The target is an Lrp/AsnC family transcriptional regulator, or possibly one domain of it, from a Candidatus Aenigmatarchaeota archaeon. Its binding site combines a stretch near the N-terminus with a patch of helix, strand and loop residues.

Target sequence: MEAKIGKRHYKLREPDDIDRKIINIMVKNARIKLTGLAKEIGLSVDSTKKRLQRLENDKVVSRYTIQVDVDKMGLPLGVHIYVKLKDMTREKYNALIEDLMRNPRVIDLMGMIGDYDLYVVFLAKDTYEMDEMKMELRQKFGSIIGDWKEVVVSKVYKLEEYKF

The starting design is a helical minibinder: SEEEIRDLYYAMDRLYRVIKLNGIDFSKMSKNSRAKVKFEFMNLADVIRKLGKSKKADKLYEDVESSDDLDVIMEFYEDFLNQ

Every structure here is a model, and every outcome comes from computation rather than a measurement of affinity. Each mutant is built from the best design so far and compared with it.

Binder Met29, in a loop, rests on target Ile113. What does Met29Leu do? Predicted affinity rises, and the substitution is kept. Leucine holds the same contact, and its less flexible hydrocarbon side chain may settle there more readily, although binder Tyr61 loses touch with target Arg90.

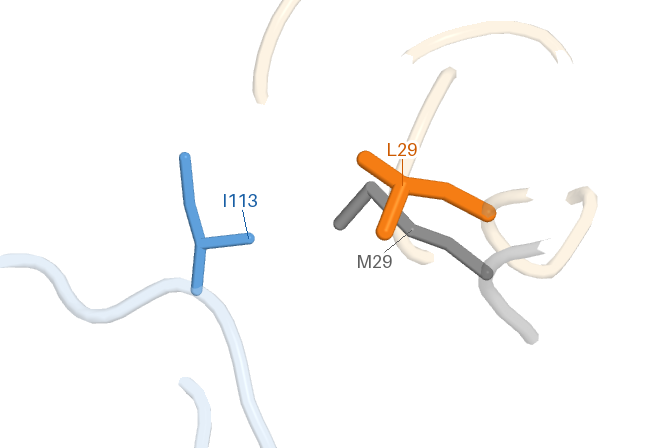
Met29Leu beside target Ile113, with the old side chain gray, the new one orange and target residues blue. Only one of the repeated predictions is pictured each time, with dashes for its possible hydrogen bonds; the text counts only contacts that most of the models share.

How do Arg17Phe and Ile24Phe fare, when the arginine lies against target Ile5 and Tyr10 and the isoleucine against target Ile113? Predicted affinity is lower. Phe24 still meets Ile113, but Phe17 finds no lasting partner, and contacts with target Lys7 and Arg8 disappear. A weaker hold on the N-terminal stretch may be responsible.

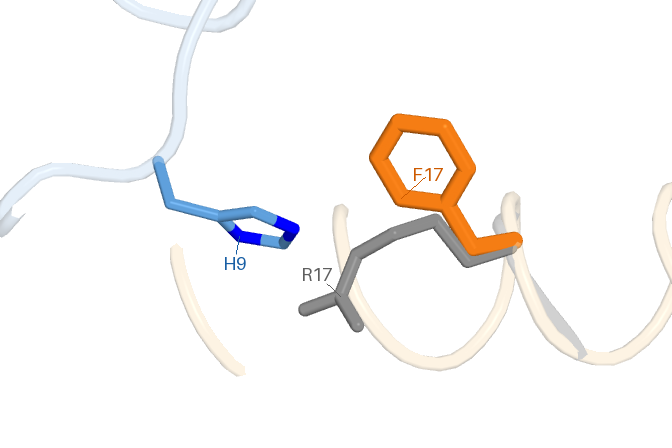
Arg17Phe near target His9, with the old binder overlaid on the new pose.

In the binder's second helix, Val37 touches target Ile113, Met42 touches target Arg90, and Gly52 has no steady partner. What follows from Val37Ile, Met42Leu and Gly52Ser? The trio is predicted to boost binding and is carried forward. Ile37 and Leu42 retain the old contacts, Ser52 reaches target Ile5, and the binder repositions, with its Glu3 forming a salt bridge to target Lys59. Better packing is plausible, but no single substitution can take the credit.

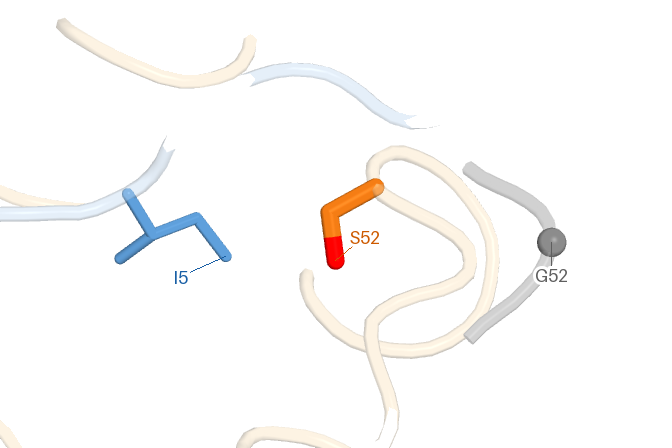
Gly52Ser and target Ile5, with the old binder overlaid on the new pose.

Binder Asn32 leans on target Lys86 and hydrogen-bonds to the backbone of target Asp87, while binder Lys56 makes no regular contact. What about Asn32Asp with Lys56Glu? The pair is computed to be favorable, so both stay. Asp32 preserves those contacts, and Glu56 also lacks a steady partner. Attraction to Lys86 may outweigh repulsion from Asp87, though the contacts leave this unsettled.

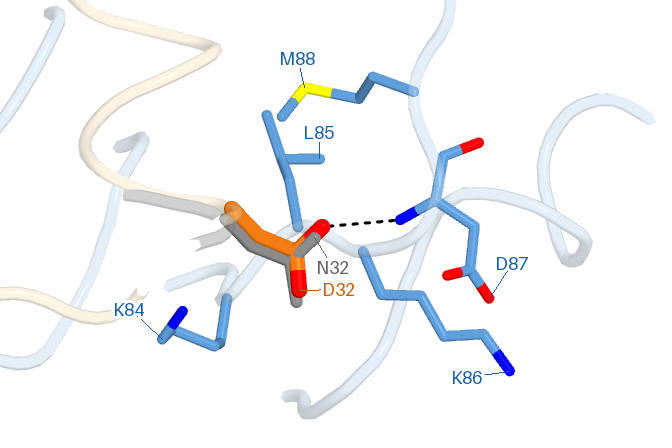
Asn32Asp beside target Lys86 and Asp87.

Tyr9, in the binder's first helix, lies against target Gly6 and Tyr10 and hydrogen-bonds to the backbone of target Lys7. What happens with Tyr9Gln plus Ile37Tyr, at the Ile113 contact? Predicted affinity falls sharply. Gln9 keeps the hydrogen bond but loses the packing. Tyr37 adds a bond to the backbone of target Met112, yet its bulk may displace binder Ile19, which leaves Ile113.

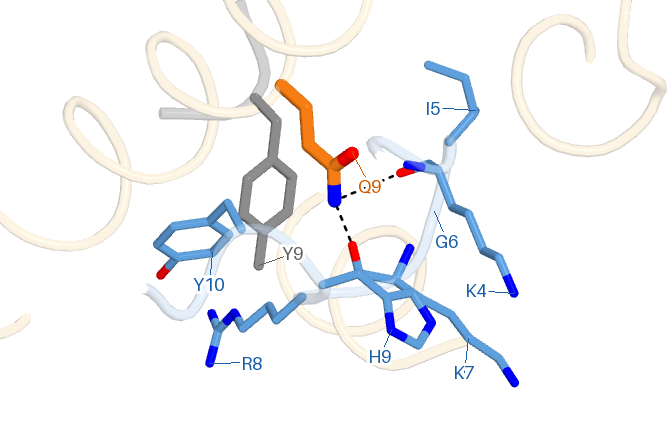
Tyr9Gln alongside target Gly6, Lys7 and Tyr10.

And Tyr9Asn, at that same position, with Ile19Tyr, which replaces another partner of target Ile113? This mutant is predicted to diminish binding. Asn9 bonds to the backbone of target Lys4 and Gly6 and still touches target Tyr10. Tyr19 meets Ile113, but binder Ile37 no longer does, suggesting crowding there, and the missing ring at position 9 may also matter.

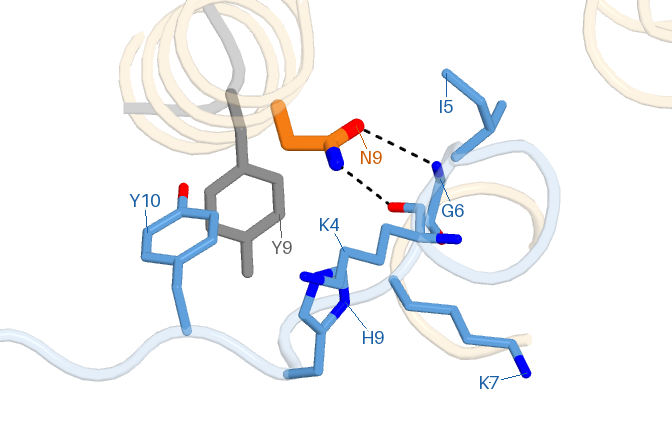
Tyr9Asn with target Lys4, Gly6 and Tyr10.

Binder Phe39 nestles among target Met88, Thr89, Arg90 and Tyr93. Nearby, binder Leu42 touches Arg90, and binder Asn43 hydrogen-bonds to Arg90 and target Asn94. How do Phe39Tyr, Leu42Ile and Asn43Asp compare? They are computed to be unfavorable. Tyr39 adds a bond to the Arg90 backbone, Ile42 keeps its contact, and Asp43 forms a salt bridge with Arg90 but lets go of Asn94. The new polar groups may not repay the cost of shedding water.

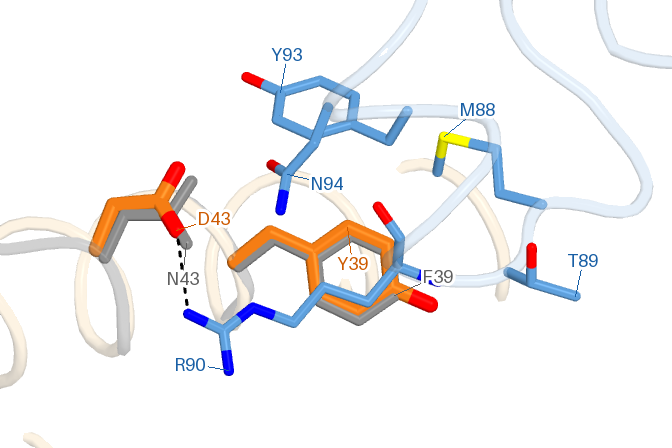
Phe39Tyr and Asn43Asp with target Met88, Thr89, Arg90, Tyr93 and Asn94.

Binder Asp46 forms a salt bridge with target Arg90, and the binder's terminal Gln83 contacts target Ile5 and the Lys7 backbone. What comes of Asp46Glu and Gln83Asn? Predicted affinity is essentially unchanged, and neither is adopted. Glu46 maintains the bridge, while Asn83 only grazes target Gly6 and Lys7, so the terminal contacts seem dispensable.

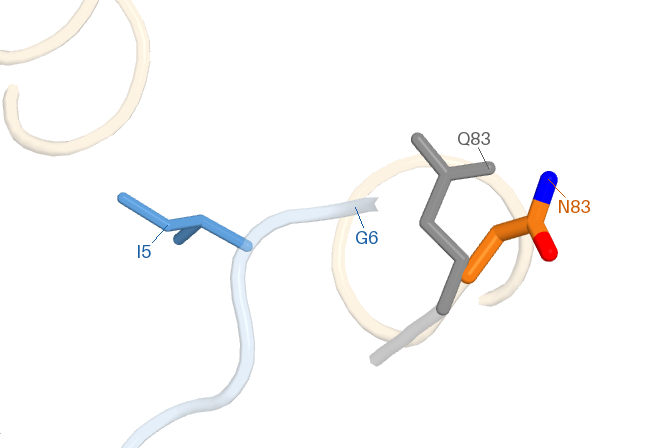
Gln83Asn near target Ile5 and Gly6.

What if Ile24Leu, against target Ile113, accompanies Asp46Ser, at that salt bridge? Predicted affinity falls. Leu24 still reaches Ile113, but Ser46 hardly meets Arg90. The lost charge pairing is a likely cause, though the leucine could contribute.

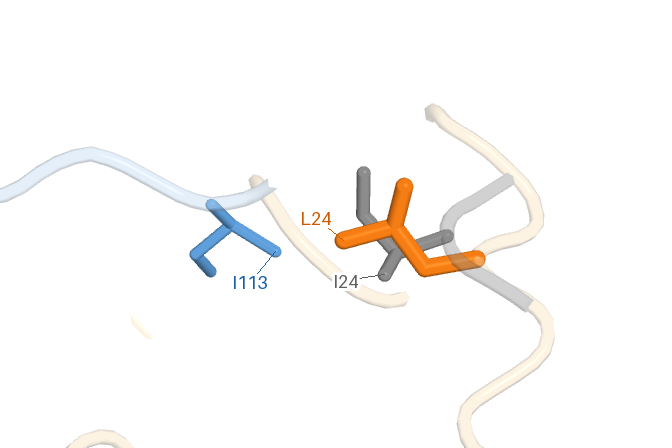
Ile24Leu beside target Ile113.

Binder Lys36 lies along target Met88, Tyr93 and Asp117, bonding to the backbone of Asp117 and target Met112. What is the effect of Lys36Thr with Phe39Leu, which replaces the ring next to Met88 and Tyr93? Predicted affinity is lower. Thr36 makes neither backbone bond, and Leu39 loses target Met88 and Thr89. Both side chains are probably too small to span this patch.

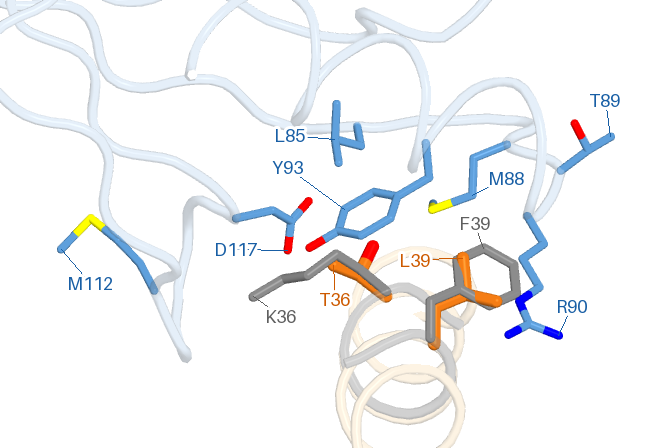
Lys36Thr and Phe39Leu with target Met88, Thr89, Arg90, Tyr93, Met112 and Asp117.

Binder Arg6 touches target Tyr10 and bonds to the backbone of target Asn57, but sits near the like charge of target Lys59. Binder Ala57 just brushes target Ile5. Where do Arg6Asn and Ala57Glu lead? Predicted affinity stays about level, and both are set aside. The binder shifts, Asn6 bonds to target His9, and Glu57 skims target Lys7. Gains and losses apparently cancel.

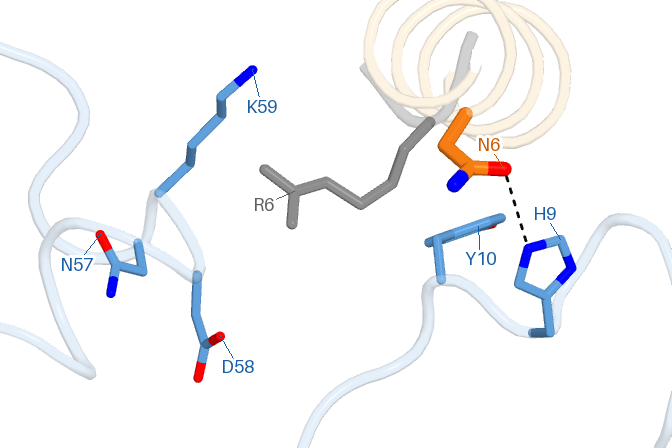
Arg6Asn with target His9, Tyr10, Asn57 and Lys59.

Consider binder Tyr9 on target Gly6 and Tyr10, binder Asp32 by target Lys86, and binder Ser52 on target Ile5. How do Tyr9Arg, Asp32Asn and Ser52Lys fare? The combination is predicted to diminish binding. The binder moves, and Asn32 stays by Lys86, but neither Arg9 nor Lys52 holds a contact. The target's lysine- and arginine-rich N-terminal stretch may repel the added positive charge.

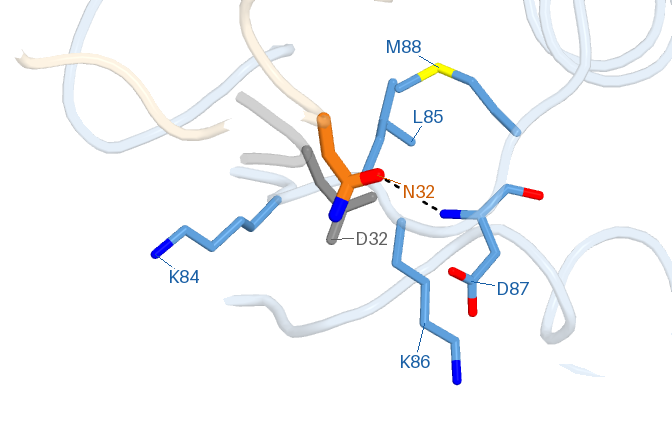
Asp32Asn beside target Leu85, Lys86 and Asp87.

Binder Ala35 only grazes target Met88, next to binder Lys36 and its backbone bonds. What do Ala35Gln and Lys36Asp do together with Tyr9Phe, on the N-terminal stretch? Predicted affinity is much lower. The binder shifts, Gln35 remains marginal, and Phe9 touches target Ile5 and Tyr10 without the Lys7 bond. Asp36 bonds to target Tyr93 but loses the backbone bonds and faces target Asp117, making charge repulsion a likely culprit.

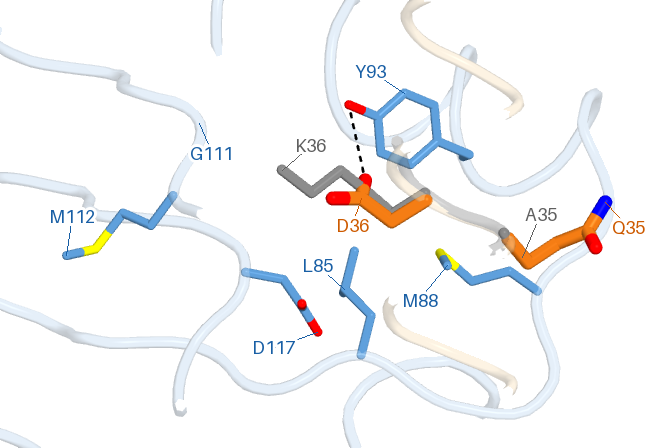
Lys36Asp and Ala35Gln with target Met88, Tyr93, Met112 and Asp117.

What about Ala35Thr, at that faint Met88 contact, with Ile48Met, where the isoleucine rests on target Ile5? Predicted affinity is higher, and this becomes the best design so far. Thr35 and Met48 have the same partners as their predecessors, so the contacts do not explain the gain, though flexible methionine may fit Ile5 more closely.

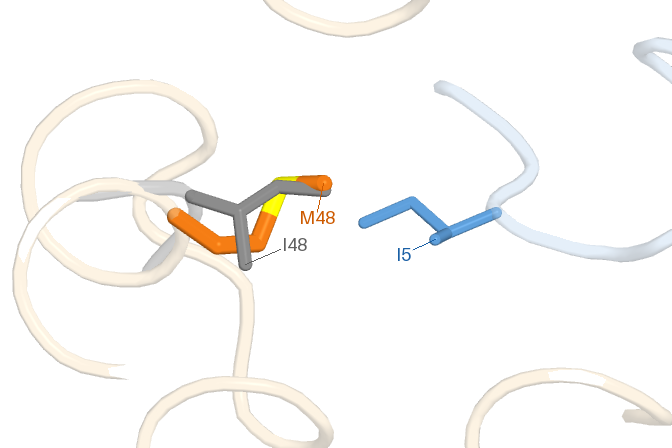
Ile48Met beside target Ile5.

Binder Tyr9 now covers target Ile5, Gly6 and Tyr10 and bonds to the Lys7 backbone, while binder Gln83 holds Ile5. How does Tyr9Phe do with Gln83Leu? Predicted affinity barely moves, and the mutant is not kept. Phe9 loses the hydrogen bond but lies against all these residues, and Leu83 turns to Lys7. The ring seems to matter more than its hydroxyl.

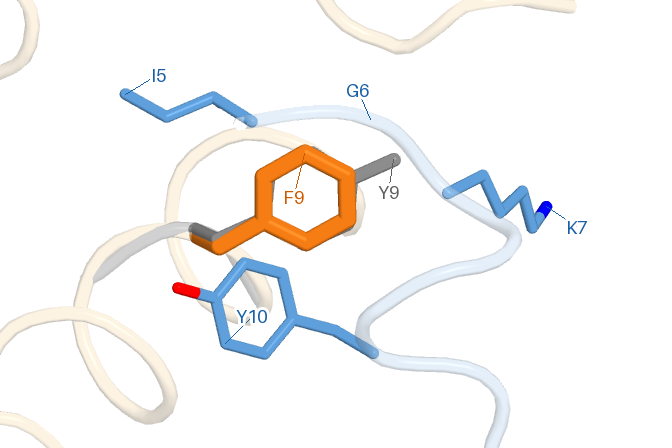
Tyr9Phe with target Ile5, Gly6, Lys7 and Tyr10.

The overall best design carries Met29Leu, Asn32Asp, Ala35Thr, Val37Ile, Met42Leu, Ile48Met, Gly52Ser and Lys56Glu. Its interface is modelled with confidence, and its predicted affinity is far higher than the starting design's.

Final sequence: SEEEIRDLYYAMDRLYRVIKLNGIDFSKLSKDSRTKIKFEFLNLADVMRKLSKSKEADKLYEDVESSDDLDVIMEFYEDFLNQ

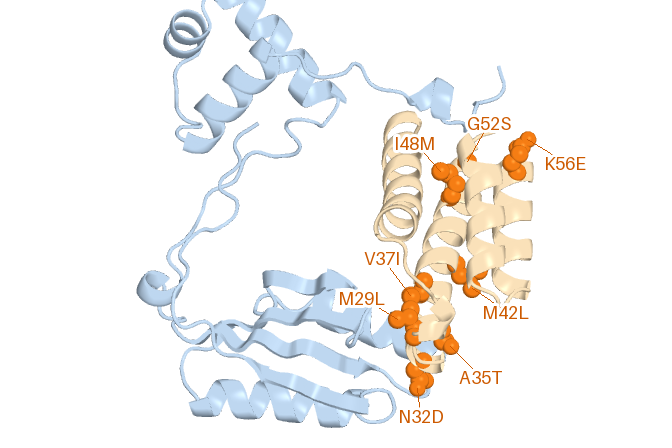
The final complex, with the target pale blue, the binder pale orange and side chains that differ from the start as orange spheres.

Most substitutions come in groups, so lessons about single positions are inferences. The predictions favor aliphatic side chains at binder positions 19, 24, 29 and 37 around target Ile113, with no aromatic rings crowding in. They favor binder Lys36 reaching toward target Met112 and Asp117, and binder Phe39 between target Met88 and Tyr93. Target Arg90 appears best served by leucine at binder position 42, asparagine at 43 and an acid at 46. Along the target's N-terminal stretch, the models prefer an aromatic ring at binder position 9, with methionine at 48 and serine at 52 near Ile5. They argue against adding positive charge there, shortening Lys36 or Phe39, or placing an acid opposite target Asp117.